Engineer: Which surface of the target does the binder cover?

Analyst: The target is an animal ubiquitin-like protein. The binder, a nanobody, covers part of a helix, the loop after it and a neighbouring strand end. All structures and binding outcomes here are computed predictions, with no assay behind them.

Engineer: Here is the target: MGKGINLRLILVTGKTKEYLFSTNDSAADIAQHVFDNWPDEWSEEAVTKAEILRLIYQGRFLHGNVTLGALGLPLGKTTVMHLVPRENLPEPNSHDQQQKSKNGSRRCCSTSCCIL

And the starting binder: QVQLQESGGGLVQAGGSLRLSCAASGRIGRINLMGWYRQAPGKERELVATINSDGIARYADSVRGRFTIARDNAKNTVYLQMNSLNPEDTAVYYCNARVSGSPGLYARLYWGQGTQVTVSS

Computed backbone of the complex, before any changes:
């Protein structure tokens, strides 16, 4: 069996490159590796720091600590992911409809929301 | 329009030391990251060390503890002190810089022409 997981990474420009990783590599490890080994063909898409890069798999951003092994990817098969630049992206969840706590803890802060 | 000039390569005995320098010149924007890469015959170019504008360094595992990267922001110069060299360190060493023209996500990559380091046994 091959020694790892073959990822085909796709930029928003449509450029692709394949990299070999292990099941122990996290999304953050992958982003750092690609940043450090940035293809010459991708020179127009270079970013200022590795922390800007995010992986998308099956329409979802991967948290930096998610490993390839946690995704259950088949060894020896090419898996496609998108690599996109996004700085300081907050947790991608739909909590914005659920963030009623902001009503309680924000900015009102002073006590403008809570008259005593 | 940034030029990178390496110096300090050469031939050295195993166990010896070399210090590489790389000076950036030209119309320099913000240099976000400088670093050293190396390419041995028949191998892909690989990271050796990087250092950001805040002085935070990263090293490849194969050189950690033996090599030290340092940066002089005033001179736009990066140095690589290479100690305890072994024949596996033989390669062409390339300086690299990531430069942005303004705050933002994107940078341009600049490479030096490379300097040969040869470690004899």
């Amino acid at each position: 069996m091959g020694k790892g997981i073959n990822l085909r990474l796709i930029l928003v420009t449509g450029k692709t490159k394949e990299y070999l990783f292990s099941t122990n590599d996290s999304a953050a490890d992958i982003a750092q590796h690609v940043f450090d080994n940035w293809p010459d063909e991708w020179s127009e898409e270079a970013v200022t720091k590795a922390e800007i890069l995010r992986l998308i798999y099956q329409g979802r951003f991967l948290h930096g600590n998610v490993t390839l092994g946690a995704l259950g990817l088949p060894l020896g098969k090419t898996t496609v992911m998108h690599l996109v630049p996004r700085e300081n992206l907050p947790e991608p969840n739909s909590h914005d409809q659920q963030q009623k706590s902001k009503n309680g803890s924000r900015r009102c802060c002073s006590t403008s929301c809570c008259i005593l | 329009q940034v030029q990178l000039q390496e110096s300090g390569g050469g031939l050295v005995q195993a166990g010896g030391s070399l210090r590489l320098s790389c000076a950036a010149s030209g119309r320099i924007g913000r240099i976000n990251l400088m670093g050293w890469y190396r390419q041995a015959p028949g191998k892909e170019r690989e990271l050796v060390a990087t250092i950001n504008s805040d002085g935070i360094a990263r090293y490849a595992d194969s050189v950690r503890g033996r090599f030290t990267i340092a940066r002089d922001n005033a001179k736009n110069t990066v140095y690589l002190q290479m100690n305890s060299l072994n024949p596996e360190d033989t390669a062409v060493y390339y300086c690299n810089a990531r430069v942005s023209g303004s705050p933002g996500l994107y940078a341009r990559l600049y490479w030096g022409q490379g300097t040969q380091v040869t470690v004899s046994s």

Analyst: Numbering is sequential along each chain, not an antibody scheme. Every mutation is in the binder and is judged against the baseline, the best design so far.

Engineer: A colleague thinks the first step, R98Y with A107L, binds more poorly than the baseline. Is that so?

Analyst: Yes, predicted binding is far poorer. In CDR3, R98 lies against target F35 and hydrogen bonds to the backbone of F35 and V47, while A107 pairs backbones with target A46 and touches T48. The variant has no reliable placement. Tyrosine probably cannot reproduce arginine's bonds, but either mutation could be responsible.

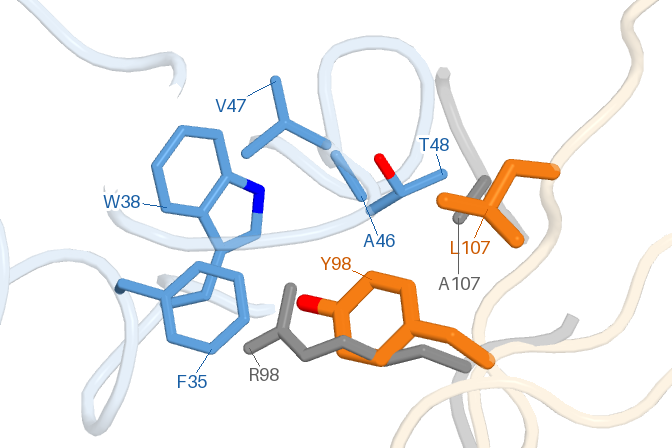
R98Y and A107L near target F35, A46, V47 and T48, with old side chains gray, new ones orange and target residues blue. Dashes in these pictures mark polar contacts in a single prediction; the text counts only contacts that most of the models share.

Engineer: If I drop Y106N, do I miss a better binder?

Analyst: No, computed binding declines sharply. Y106, also in CDR3, rests on target P85, and with asparagine the docking becomes uncertain. Aromatic rings sit well against proline, and a small amide presumably offers too little surface.

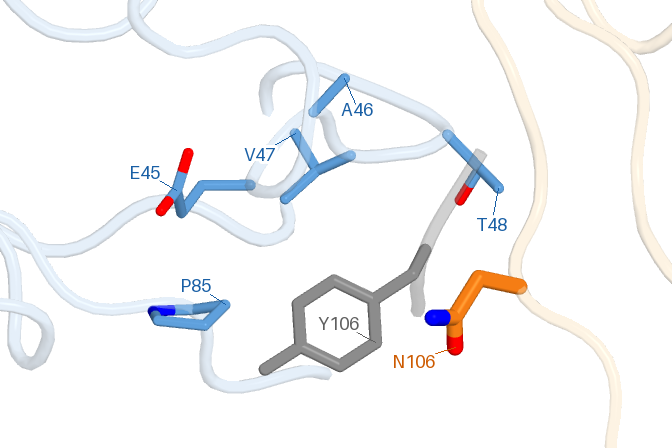
Y106N with target E45, V47 and P85.

Engineer: L105G with A107G would impair recognition. True?

Analyst: True, severely so in the prediction. CDR3's L105 hydrogen bonds with target T48, including backbone to backbone, and lies against I52 and E87. No dependable pose remains. The two glycines remove nonpolar surface and may loosen a stretch that needs to line up with the target's backbone.

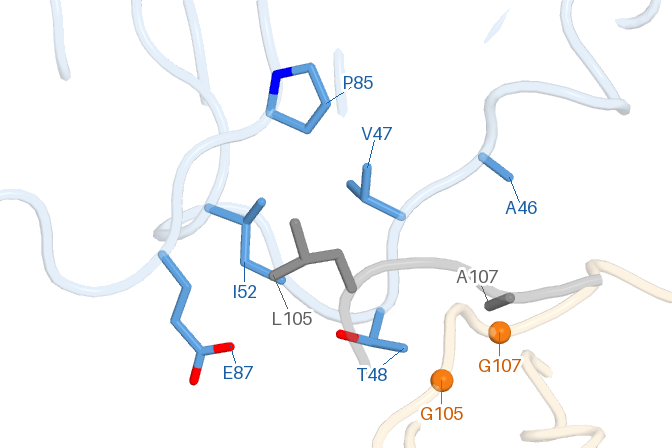
L105G and A107G with target A46, T48 and I52.

Engineer: Suppose someone swaps in L105I and Y106I. An upgrade?

Analyst: No, a large predicted downgrade, with no clear pose. Both positions stay hydrophobic, so that alone is not enough. Isoleucine branches next to the backbone and may fit poorly by target I52 or P85, though the two effects cannot be separated.

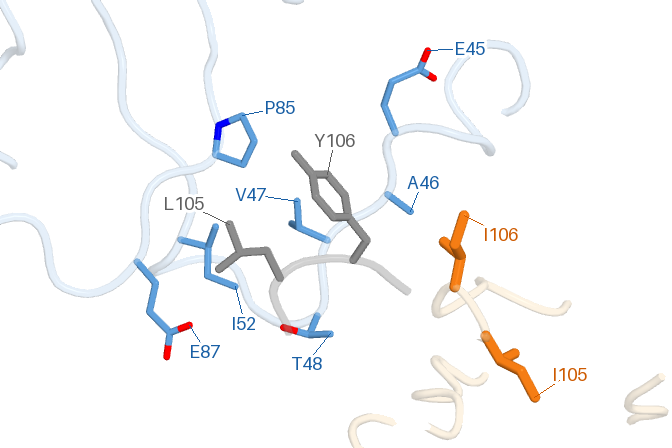
L105I and Y106I with target T48, I52 and P85.

Engineer: Does L105Q with A107Y leave binding intact?

Analyst: No, modelled binding is badly impaired, and the placement is uncertain. Glutamine puts a polar group where leucine meets target I52, and tyrosine adds a ring where only a methyl meets T48. Either could disturb the neighbouring backbone bonds.

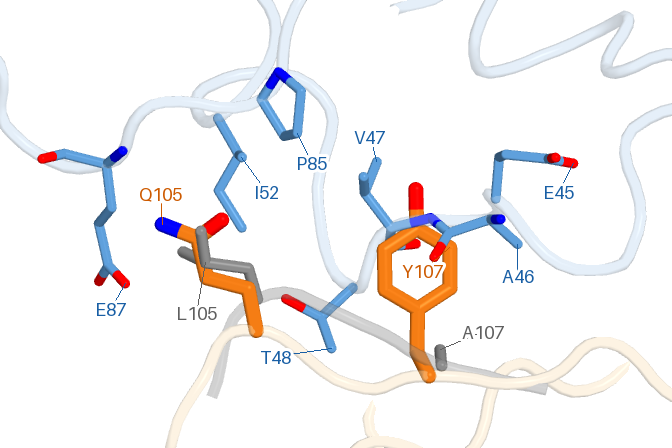
L105Q and A107Y with target A46, T48 and I52.

Engineer: My colleague expects N32G with L109M to bind worse. Your opinion?

Analyst: The prediction agrees, by a wide margin. N32 in CDR1 touches target T48, and L109 in CDR3 nestles against target W38 and A46. The variant finds no convincing pose. Glycine gives up a side chain and methionine is floppier than leucine, but the blame cannot be assigned.

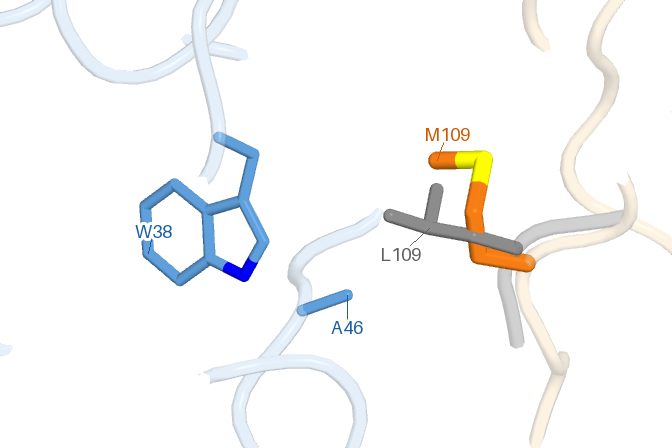
L109M with target W38 and A46.

Engineer: I'm tempted to skip L105P with Y106I. Would I lose an improvement?

Analyst: No, expected binding falls steeply and the docking is unresolved. Proline lacks a backbone NH and restricts the chain, which could upset the pairing with target T48. The ring against target P85 goes too, so proline may not be the only problem.

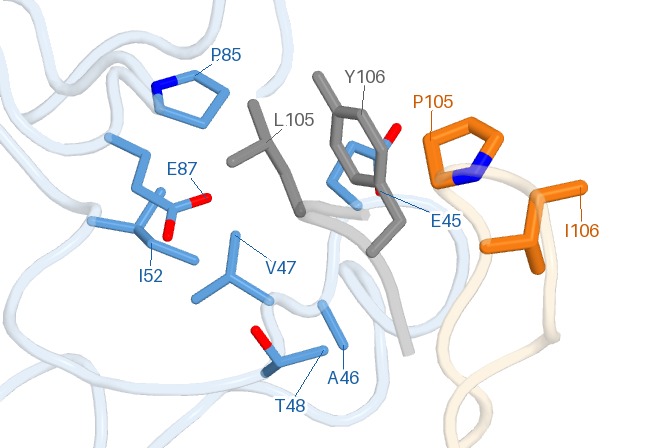
L105P and Y106I with target T48, I52 and P85.

Engineer: True or false: L109Y harms recognition.

Analyst: True, the predicted harm is large. Leucine's contact with target W38 and A46 gives way to an uncertain pose. A ring beside tryptophan can be favorable, but this spot seems to suit leucine's particular size and shape.

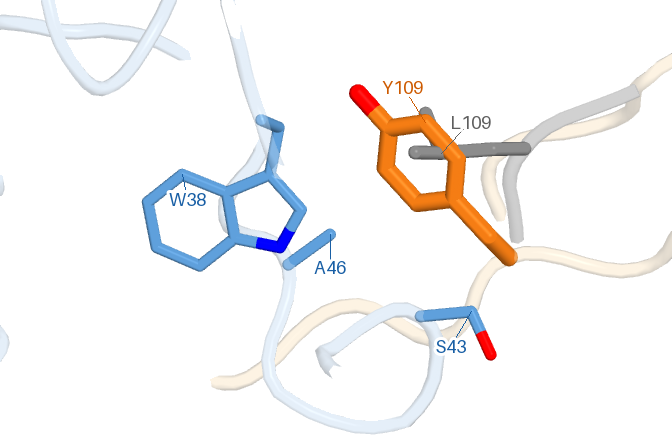
L109Y with target W38, S43 and A46.

Engineer: Would R98M with L105F be a step up?

Analyst: No, a long step down in the prediction, without a trustworthy pose. Methionine could still cover target F35, but its side chain cannot donate hydrogen bonds to the target's backbone. Phenylalanine may also fit poorly beside target I52. Neither is tested alone.

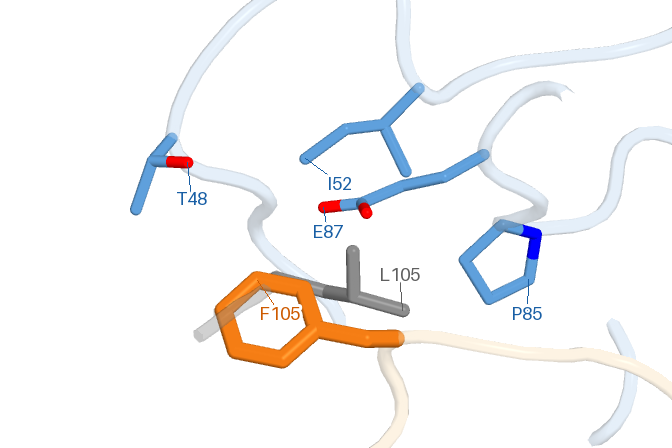
L105F with target T48, I52, P85 and E87.

Engineer: Does binding survive L105D?

Analyst: No, it is predicted to suffer heavily, and the binder has no settled position. Aspartate would bring a negative charge beside nonpolar target I52 and acidic E87. This single mutation suggests that leucine's side chain matters in addition to its backbone bonds.

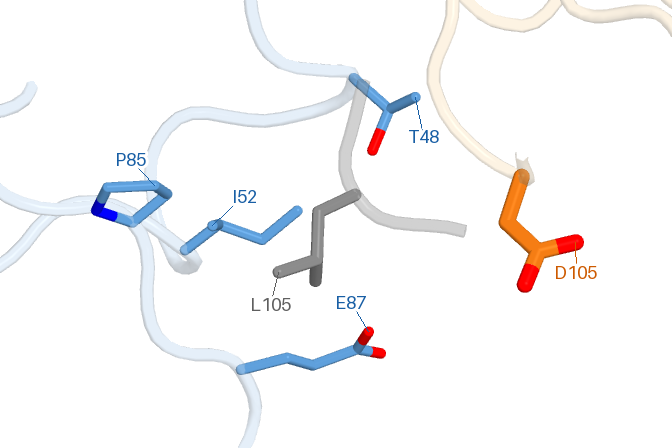
L105D with target T48, I52 and E87.

Engineer: Is my colleague right that R98N with G104F binds more weakly?

Analyst: Yes, much more weakly as modelled, with no reliable docking. Asparagine can donate hydrogen bonds but is probably too short to reach the backbone of both target F35 and V47. G104 in CDR3 only grazes target T48, yet replacing it could reshape the loop, so the cause stays open.

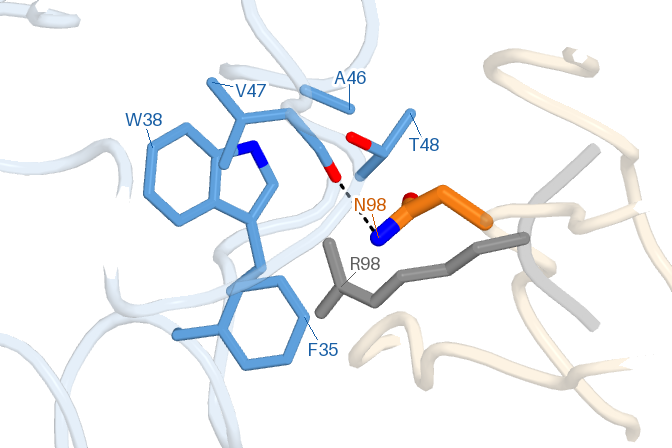
R98N with target F35, W38 and V47.

Engineer: Would leaving out A107L on its own cost me a better binder?

Analyst: No, computed binding drops a long way, and the pose is again unclear. So A107L is damaging even without R98Y. With the binder's backbone paired to target A46 and the methyl against T48, there is probably little room for more.

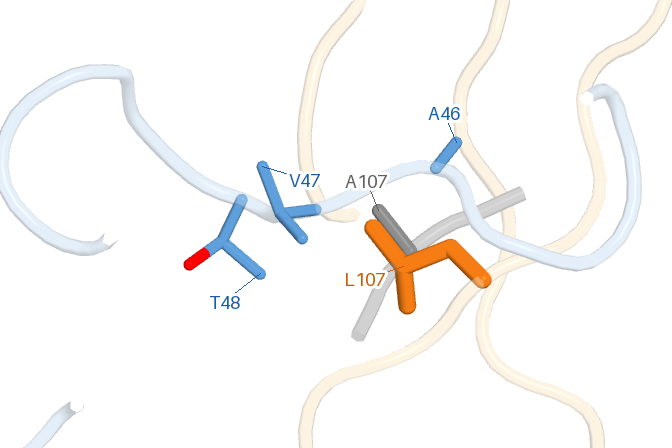
A107L with target A46, V47 and T48.

Engineer: Y106Q impairs recognition. True?

Analyst: True, the predicted loss is large and no firm pose emerges. Glutamine reaches farther than asparagine and does no evident good. That suggests length cannot replace tyrosine's broad face against target P85.

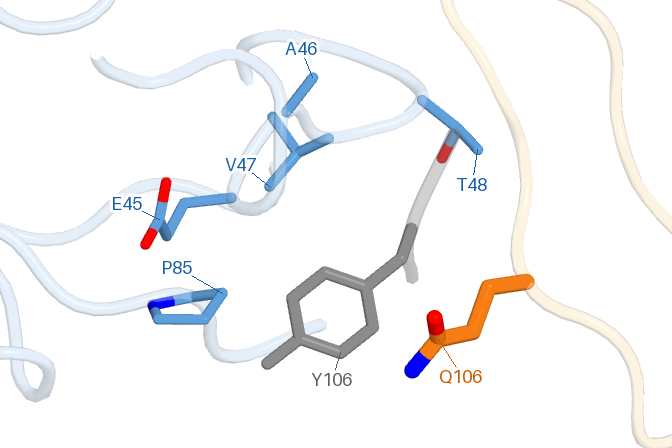
Y106Q with target E45, V47 and P85.

Engineer: Suppose we put in A57L. Is that an upgrade?

Analyst: Yes, a predicted upgrade, and it becomes the baseline. Neither alanine nor leucine at this CDR2 position makes a steady target contact, so contacts do not explain the gain. It adjoins binder R58, which forms a salt bridge with target D36, but any support for that residue is conjecture.

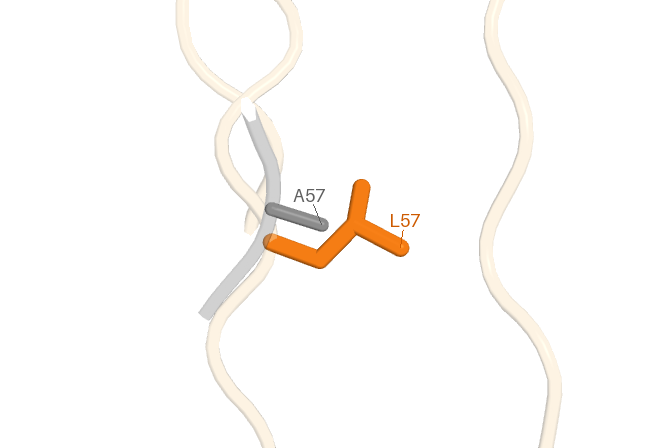
A57L, with no target residue close enough to draw.

Engineer: On that baseline, does Y106L with L109N preserve binding?

Analyst: No, expected binding is far worse. Y106 now lies against target E45 and V47 as well as P85, and L109 still meets W38 and A46. The variant cannot be placed reliably. Losing the ring or putting an amide against the nonpolar patch could each account for that.

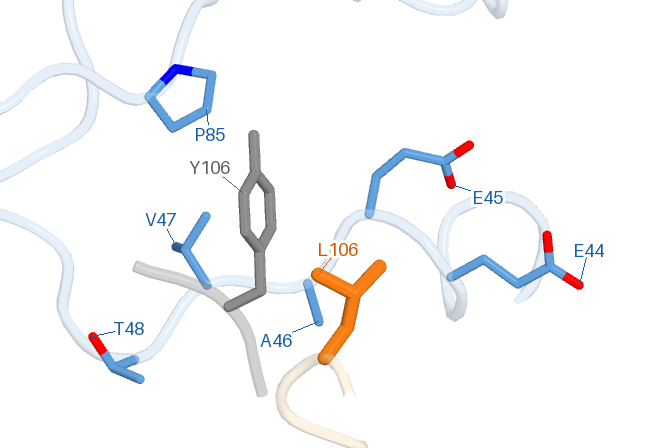
Y106L with target E45, V47 and P85.

Engineer: My colleague suspects V99I with G101D binds more poorly. Do you agree?

Analyst: No, it is predicted to bind more strongly, and both join A57L in the baseline. Neither CDR3 position touches the target consistently, before or after. An extra methyl and one less glycine might steady the loop, but the contacts offer no explanation, and neither mutation can take the credit alone.

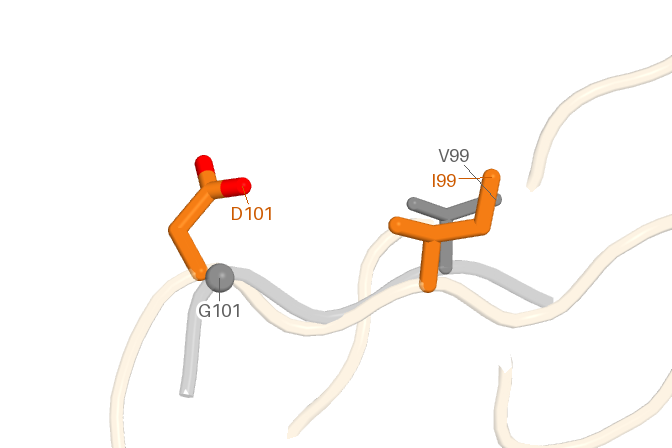
V99I and G101D, with no target residue close enough to draw.

Engineer: If I discard Y106H, am I missing something better?

Analyst: No, modelled binding is much weaker. The binder shifts position, and histidine has no steady contact where tyrosine meets target E45, V47 and P85. A smaller, more polar ring apparently cannot cover that patch.

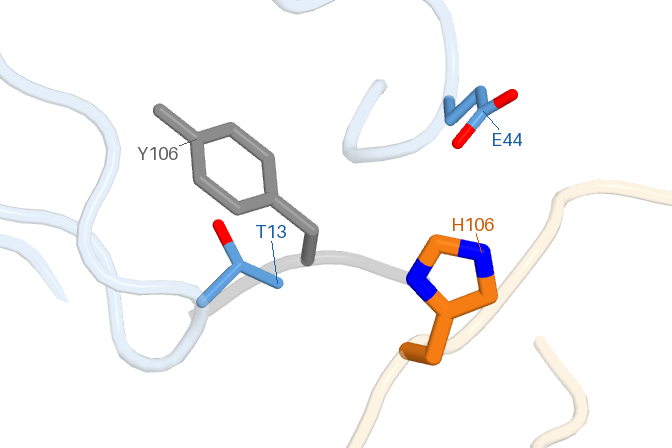
Y106H with target T13 and E44, the old binder laid onto the new pose.

Engineer: L105K would hurt recognition. True?

Analyst: True, and greatly, by prediction. The baseline's L105 pairs backbones with target T48 and sits against I52, P85 and E87. Lysine might seem a partner for E87, but no credible pose appears. With both charges faring badly, the site seems to need leucine's nonpolar fit.

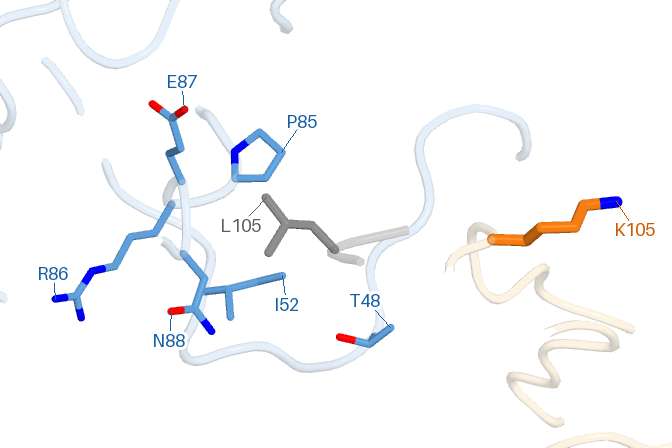
L105K with target T48, I52, P85 and E87.

Engineer: Would swapping in R58L and A107M improve things?

Analyst: No, it is a large predicted downgrade with an uncertain pose. R58 lies against target Q32 and pairs its charge with D36, which leucine cannot do. Methionine may crowd target A46 and T48, as leucine seems to at 107, so the salt bridge's own worth is not isolated.

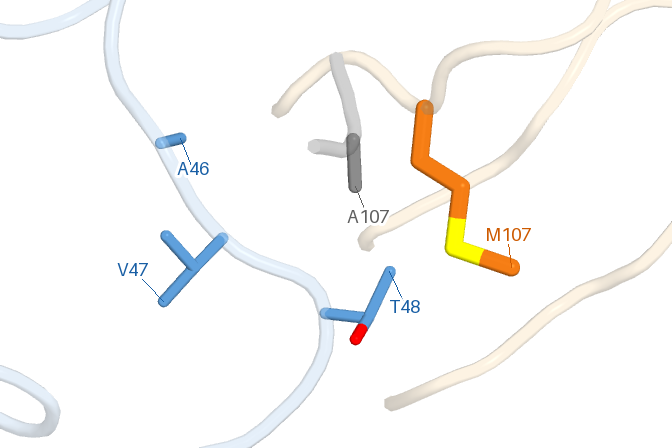
A107M with target A46, V47 and T48.

Engineer: Which design comes out best overall?

Analyst: The one carrying A57L, V99I and G101D: QVQLQESGGGLVQAGGSLRLSCAASGRIGRINLMGWYRQAPGKERELVATINSDGILRYADSVRGRFTIARDNAKNTVYLQMNSLNPEDTAVYYCNARISDSPGLYARLYWGQGTQVTVSS

Its predicted binding is far better than the start's, and its modelled interface is confident.

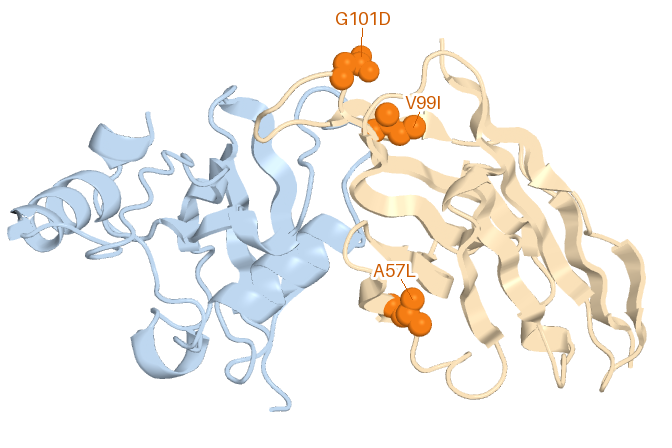
The final complex, target pale blue and binder pale orange, with the side chains that differ from the start as orange spheres.

Engineer: So what does this target want from a binder?

Analyst: The predictions favor a CDR3 that pairs backbones with target A46 and T48 and keeps closely fitting side chains. That means leucine at 105 against target I52, P85 and E87, tyrosine at 106 over E45, V47 and P85, small alanine at 107, and leucine at 109 against W38 and A46. Single mutations support each choice.

They also favor keeping binder R98, which bonds to the backbone of target F35 and V47, R58 opposite target D36, and N32 against target T48, though these change only in pairs. Binder L33 on target F35, framework Y37 and L47 on target D36, and R45's salt bridge with target D40 complete the interface but are untested.

Avoid charge at 105, smaller polar residues at 106, and extra bulk at 107 or 109. The predicted gains come from leaving the contact residues in place and changing nearby positions that make no steady contact with the target.